# Refining a minibinder for a Bacillaceae deaminase

The target is a deaminase from Bacillaceae, possibly a single domain of it: MHTNKNNTLHAEMTAINNSAAFLQRKARECVIYTSLEPCIMCLSTIVMTNIRHIVFAVEDKYMNMKPFIDSNDYIDKRIHSYIEGILEKESFAVIQKYDERMAHMVRTGNLQ

The starting design is an 85-residue minibinder: GLRLTSIDVDDDQIDVEYERDDGSTMTVIIVAERDDEGRYVDVAVIMNIPGVDLDEANPVLRGGVDTILDDFRENAREFAEALAQ

The predicted pose of the binder on its target:
């Protein structure tokens, strides 16, 4: 769970909300790229918006979304691409610079 | 190629349009997330790729998402870094 003041103000949510009219027409043609693997909220929203292709830089081993996806047929059937590692070094460096605790958690899967 | 035809910047969002050689348009929507101190903490990019069946995309297309981002990488990276300061 993201820890900012409003837990729903992730970049993914803002991008989807601000592009609603465009996505009503084009979502299935779209790829969403995020610097960090989408959390439970954002992944669910991406699926419900009909974006089928998800690409990100840094895997979130702490949230551990792959088992969540694999165990839910509704979600699994609606994700057609789930690709990690794009711009990984650059994105991880930014995360580490500004939130070292988060960087440790997503890289190791452990709080400490 | 891709020909840049439009850039619109508003707050933490950049909307970019490209025209492809076949006349189709590609739209790229870039949003940066900032923390309470204004530091950049995340970015999301939504882009459509008309004329490509992403369900049938070959390994080159999938491995080439990085390449697709190259056409606006400098603009998006510079903007995200400025917002992070």
């Amino acid at each position: 769970m993201h820890t900012n003041k409003n837990n729903t103000l992730h970049a993914e949510m803002t991008a989807i909300n601000n592009s609603a009219a465009f996505l009503q027409r084009k979502a299935r043609e779209c790829v969403i790229y995020t610097s960090l693997e989408p959390c439970i909220m954002c992944l669910s929203t991406i699926v419900m918006t009909n974006i089928r292709h998800i690409v990100f830089a840094v895997e979130d081993k702490y949230m551990n979304m792959k088992p969540f996806i694999d165990s839910n047929d509704y979600i699994d059937k609606r994700i057609h691409s789930y690709i990690e590692g794009i711009l990984e070094k650059e994105s991880f460096a930014v995360i580490q610079k500004y939130d070292e605790r988060m960087a440790h958690m997503v890289r190791t899967g452990n709080l400490q | 190629g891709l020909r840049l035809t439009s850039i619109d910047v508003d707050d933490d969002q950049i909307d970019v349009e490209y025209e492809r050689d076949d006349g189709s348009t590609m739209t790229v929507i870039i949003v940066a997330e900032r923390d309470d101190e204004g530091r950049y903490v995340d970015v999301a990019v939504i882009m459509n790729i008309p004329g490509v069946d992403l369900d049938e995309a070959n390994p080159v297309l999938r491995g080439g998402v990085d390449t697709i981002l190259d056409d606006f990488r400098e603009n998006a990276r510079e903007f995200a870094e400025a917002l992070a300061q």

The site centers on a target strand containing V31 and Y33, which pairs with the binder's fourth strand through backbone hydrogen bonds. The binder's sheet also covers a helical stretch of the target from A11 to L23, while its helix rests against target V55, I86 and L87. All structures and outcomes here are computed, and none is measured in a lab.

## 1. L54G and D55N

Is predicted binding preserved, improved or reduced following L54G and D55N? It is preserved. In this binder loop, L54 lies against target E29, C30 and H53, and D55 hydrogen-bonds to target H53 and H80. Both new residues let go, but binder N48 gains hydrogen bonds to target E29 and binder V52 settles against it, which may compensate. The starting design stays.

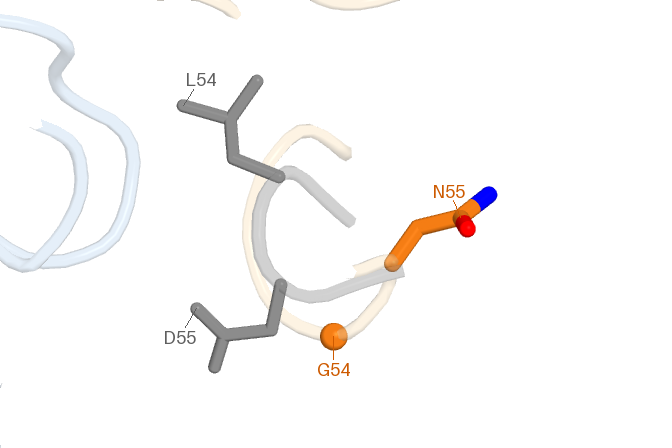
L54G and D55N, with the old binder overlaid on the new pose, old side chains gray and new ones orange; target residues, blue elsewhere, are too distant to draw. These views use one predicted model apiece and draw its polar contacts as dashes; the text goes by what most predictions agree on, which may be fewer bonds.

## 2. D36S and L54N

Does the D36S and L54N candidate retain less affinity than the starting design? No, it is predicted to retain about the same. Binder loop position 36 has no lasting target contact either way. N54 gives up the leucine's packing, while binder V52 moves against target E29 and H53, apparently standing in for it. Neither replacement is kept.

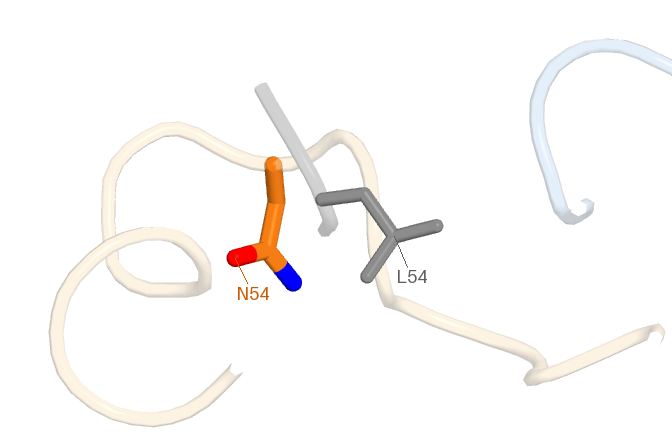
L54N, with the old binder overlaid on the new pose and no target residue near enough to draw.

## 3. I46F and D55G

Are I46F and D55G likely to strengthen binding? No, they are predicted to weaken it greatly. Binder I46, on the fourth strand, nestles among target A15, I16, L23, C30 and I32. The candidate cannot be placed reliably, so its contacts are unknown. Phenylalanine may be too bulky for that hydrophobic pocket, although glycine at 55 could also loosen the binder's loop. Both are dropped.

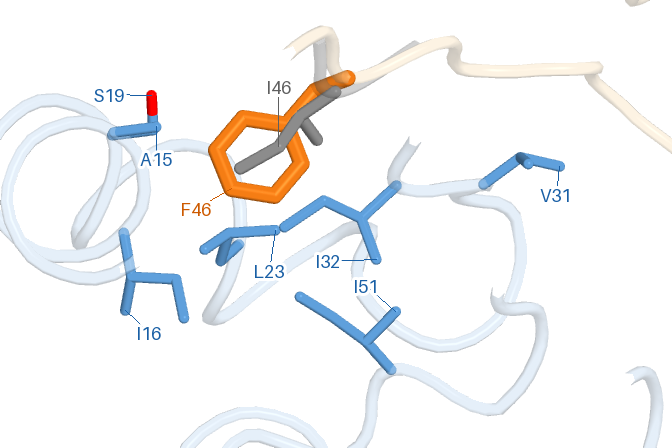
I46F among target A15, I16, S19, L23, V31, I32 and I51.

## 4. N48H, V52L and A76I

What happens to predicted binding following N48H, V52L and A76I? It improves. At the end of the fourth strand, H48 keeps the asparagine's contacts with target F22 and E29, reaches K26 and C30, and hydrogen-bonds to E29. A flat, polar ring plausibly suits this partly aromatic, partly charged patch.

In the next loop, L52 rests on target E29 and H53, where valine has no lasting hold. Binder helix position 76 stays clear of the target. The credit cannot be divided, and all three replacements enter the best design so far.

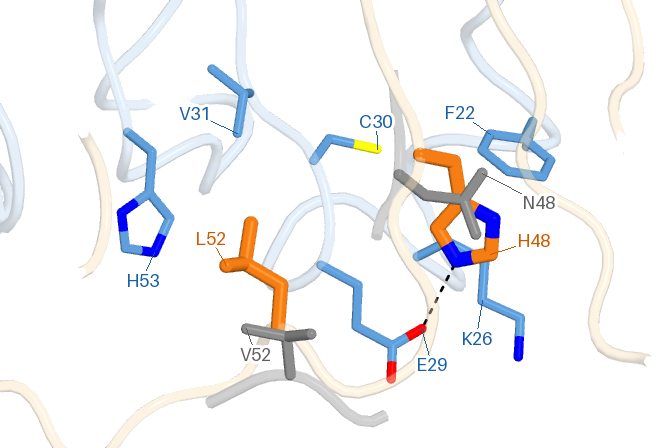
N48H and V52L beside target F22, K26, E29, C30, V31 and H53.

## 5. E37N, V43T and P50L

Does the E37N, V43T and P50L candidate retain less affinity than the best design so far? Yes, it is predicted to retain far less. Beforehand, binder V43 bonds through its backbone to target S35, while in the binder's loops P50 only grazes target E29 and E37 is free. No trustworthy arrangement emerges afterward, so contacts cannot identify the cause. The candidate is set aside.

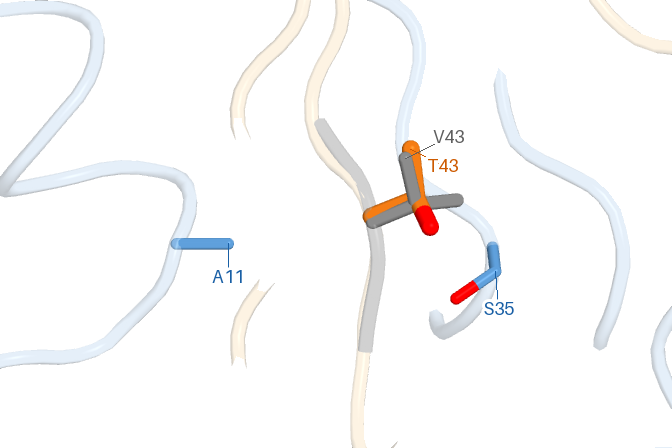
V43T near target A11 and S35.

## 6. V31M, V43L and H48K

Are V31M, V43L and H48K likely to strengthen binding? No, predicted binding falls sharply. Binder M31 still covers target A11, T14 and A15, and binder L43 keeps the backbone bonds to target S35. K48, however, loses the histidine's packing and hydrogen bond with target E29, despite its complementary charge. That loss may matter, as may the extra bulk at binder 31 and 43. None is kept.

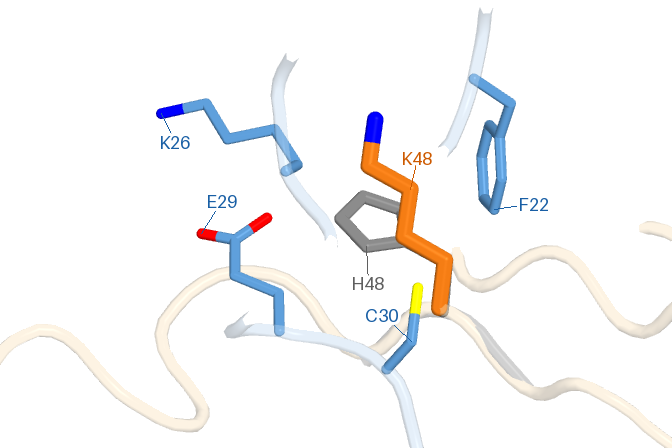
H48K with target F22, K26, E29 and C30.

## 7. E33L and M47I

Is predicted binding preserved, improved or reduced following E33L and M47I? It is improved. On the third strand, binder E33 touches target H10 and A11 and bonds to the A11 backbone. Leucine instead lies across target L9, H10 and A11, and binder D42 takes up bonding to that backbone. Removing a negative charge near target E12 may help.

Binder I47 maintains the strand pairing with target V31, though binder V43 loses its bonds to target S35. Both replacements go forward, their separate shares unknown.

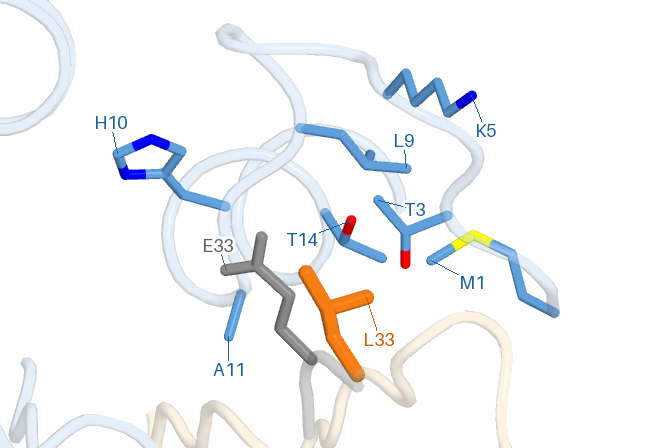
E33L with target M1, T3, K5, L9, H10, A11 and T14.

## 8. V41P and L69Y

Does the V41P and L69Y candidate hold less affinity than the best design so far? No, its computed affinity is about the same. At the start of the fourth strand, P41 keeps contact with target Y98, adding target M1 and a backbone bond to target S35. In the helix, Y69 loses the leucine's hold on target Y33 and I86. Gain and loss may cancel, and neither replacement is adopted.

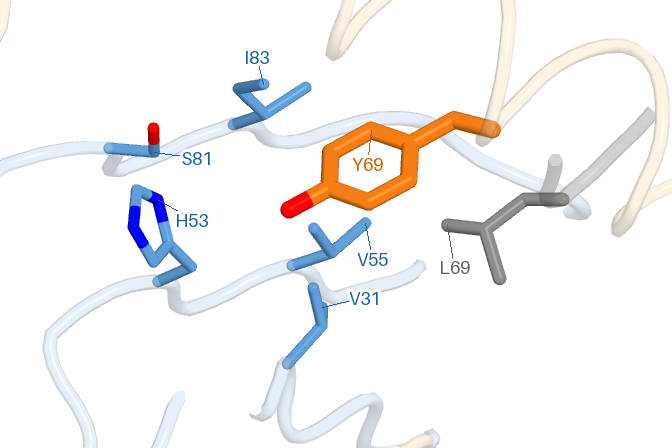
L69Y, with the old binder overlaid on the new pose, near target V31, H53, V55, S81 and I83.

## 9. L33A and L61M

Are L33A and L61M likely to strengthen binding? No, they are predicted to be neutral. Binder A33 reaches only target A11, and M61 in the helix loses the leucine's contact with target H53. Binder V43 regains its pairing with target S35, perhaps offsetting this. Leucine's wider reach at 33 seems dispensable, but the best design so far keeps both leucines.

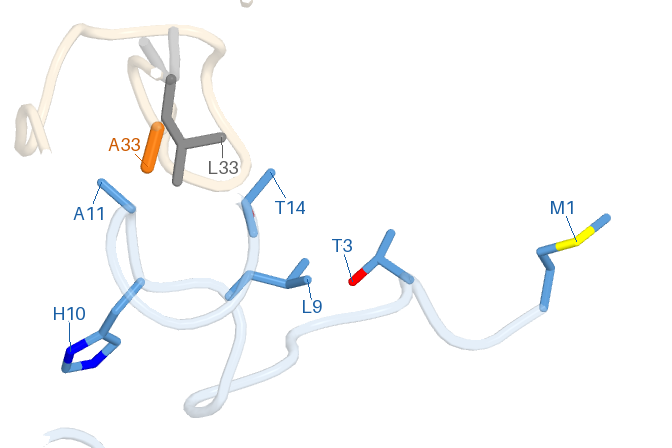
L33A with target M1, T3, L9, H10, A11 and T14.

## 10. G64I and R73I

What happens to predicted binding following G64I and R73I? It improves. Both sit in the binder's helix. Position 64 has no lasting target contact before or after, and I73 stays against target L87 while giving up the arginine's salt bridge to target E90.

These contacts do not explain the gain. Replacing a flexible glycine may steady the helix, and elsewhere binder L54 and N58 now meet target H80 and I83, respectively. Both replacements are carried forward.

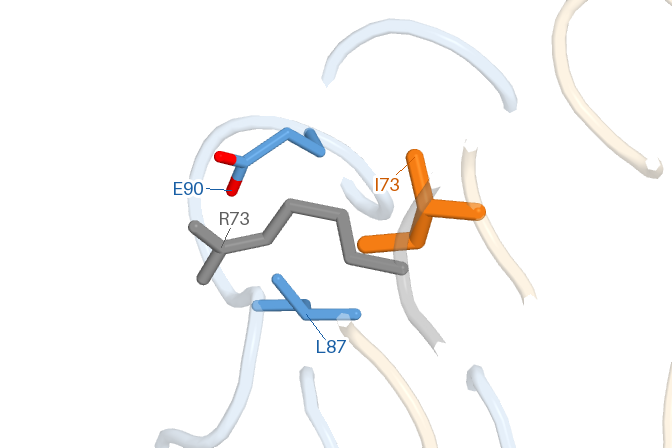
R73I beside target L87 and E90.

## 11. D10G and I49T

Does the D10G and I49T candidate retain less affinity than the best design so far? Yes, it is predicted to retain less. Binder T49 keeps the backbone pairing with target E29 and adds a hydrogen bond. Its loop shifts, however: binder L52 leaves target E29 and H53, and binder L54 trades target H80 for C30 and H53. Glycine at binder position 10, off the interface, might also destabilize the first strand. Both are dropped.

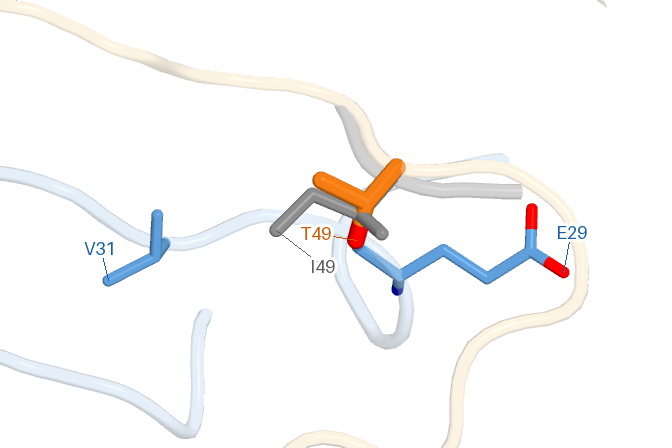
I49T beside target E29 and V31.

## 12. V41P, L61A and D66A

Are V41P, L61A and D66A likely to strengthen binding? No, they are expected to weaken it. Binder P41 adds contacts with target M1, T3 and S35. In the helix, A61 loses the leucine's packing on target H53 and I83 and merely brushes S81, while A66 loses a faint contact with target I86. Since V41P also appears in a neutral candidate, the trimmed helix is the likelier cause. None is kept.

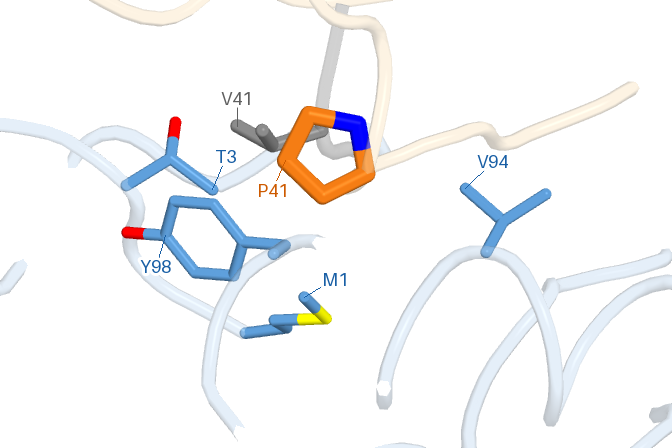
V41P with target M1, T3, V94 and Y98.

## 13. I49T, L69Y and R77D

Is predicted binding preserved, improved or reduced following I49T, L69Y and R77D? It is reduced. Binder T49 still pairs with target E29, but binder G51 and L52 lose their hold on that residue. In the helix, Y69 keeps target L87 and swaps target Y33 for E90, while position 77 stays out of contact. The loop shift echoes candidate 11, casting suspicion on I49T. The best design so far stands.

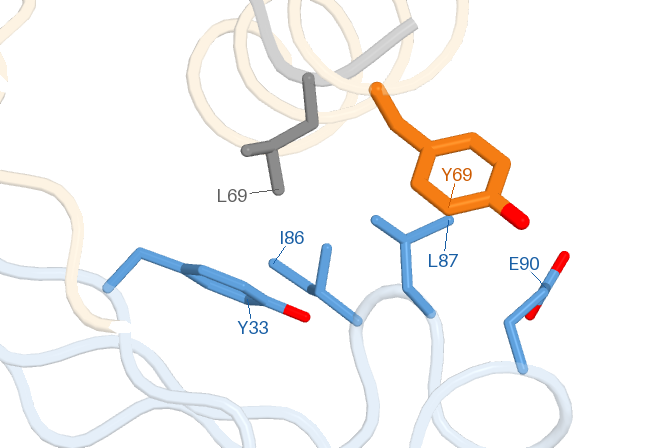
L69Y with target Y33, I86, L87 and E90.

## 14. I49T and N58H

Does the I49T and N58H candidate hold less affinity than the best design so far? Yes, its modelled affinity is lower. The backbone pairing at binder 49 survives, but H58 in the helix leaves target I83 and only skims I86, and binder L61 loses target H53. Every candidate carrying I49T fares worse, suggesting that this loop prefers a hydrophobic residue, though I49T is never tested alone. Neither replacement is kept.

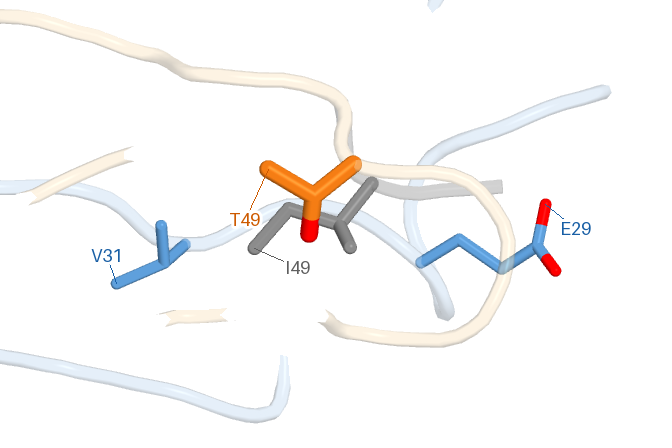
I49T with target E29 and V31.

## 15. L33E and L61A

Are L33E and L61A likely to strengthen binding? No, they are predicted to weaken it. The restored binder E33 reclaims the bond to the target's A11 backbone from binder D42, but lacks the leucine's packing on target L9 and A11. Binder A61 again loses target H53 and I83. Either the returning charge or the smaller helix side chain could be responsible, and both leucines stay.

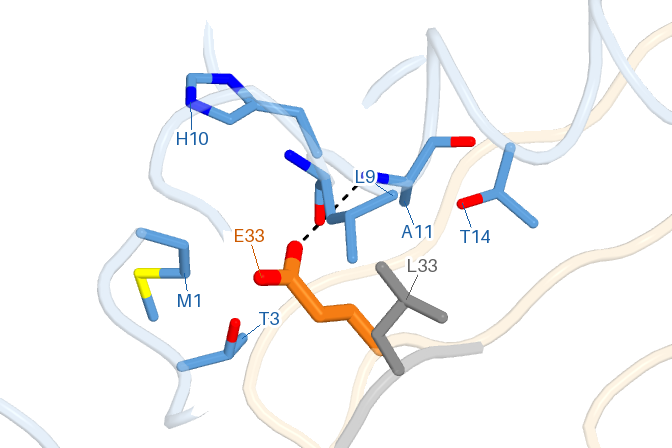
L33E with target M1, T3, L9, H10, A11 and T14.

## 16. D42H and A84M

What happens to predicted binding following D42H and A84M? It is reduced. On the fourth strand, binder D42 sits near the like charge of target E12, yet it rests on target A11 and bonds to its backbone. Histidine removes that repulsion but loses the bond and only grazes target A11 and S35. Position 84, in the binder's tail, has no lasting target contact, so D42H is the likelier cause. Both are dropped.

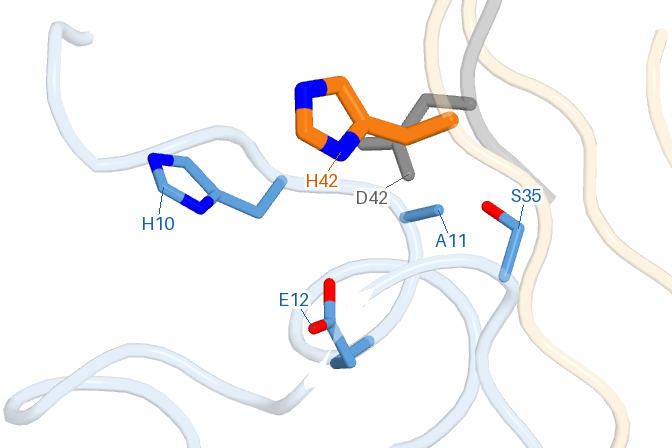
D42H with target H10, A11, E12 and S35.

## The resulting design and what the target wants

The best design overall is candidate 10, which carries E33L, M47I, N48H, V52L, G64I, R73I and A76I. It is predicted to bind far better than the start, with a confidently modelled interface.

Its sequence is: GLRLTSIDVDDDQIDVEYERDDGSTMTVIIVALRDDEGRYVDVAVIIHIPGLDLDEANPVLRGIVDTILDDFIENIREFAEALAQ

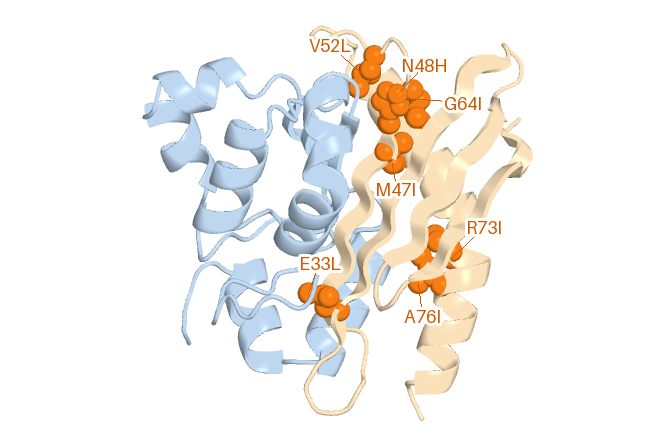
The whole final complex, with the target pale blue, the binder pale orange and side chains that differ from the start as orange spheres.

The predictions favor a binder that extends the target's sheet, with the backbones of binder V45, I47 and I49 pairing with target Y33, V31 and E29. Alongside, they favor isoleucine at binder 46 in the hydrophobic pocket, histidine at 48 between target F22 and E29, and leucine at 52 against target E29 and H53. Around target A11, they favor nonpolar side chains at binder 31 and 33, with aspartate at 42 to bond to the target's backbone. On the binder's helix, aliphatic residues at 61, 65, 69 and 73 cover target Y33, H53, I83, I86 and L87, whereas loop positions 54 and 55 appear tolerant.

Because replacements always come in groups, the cautions are inferences. The predictions lean against an aromatic ring at binder 46, lysine at 48, threonine at 49, alanine at 61, glutamate at 33, histidine at 42 and replacing V43.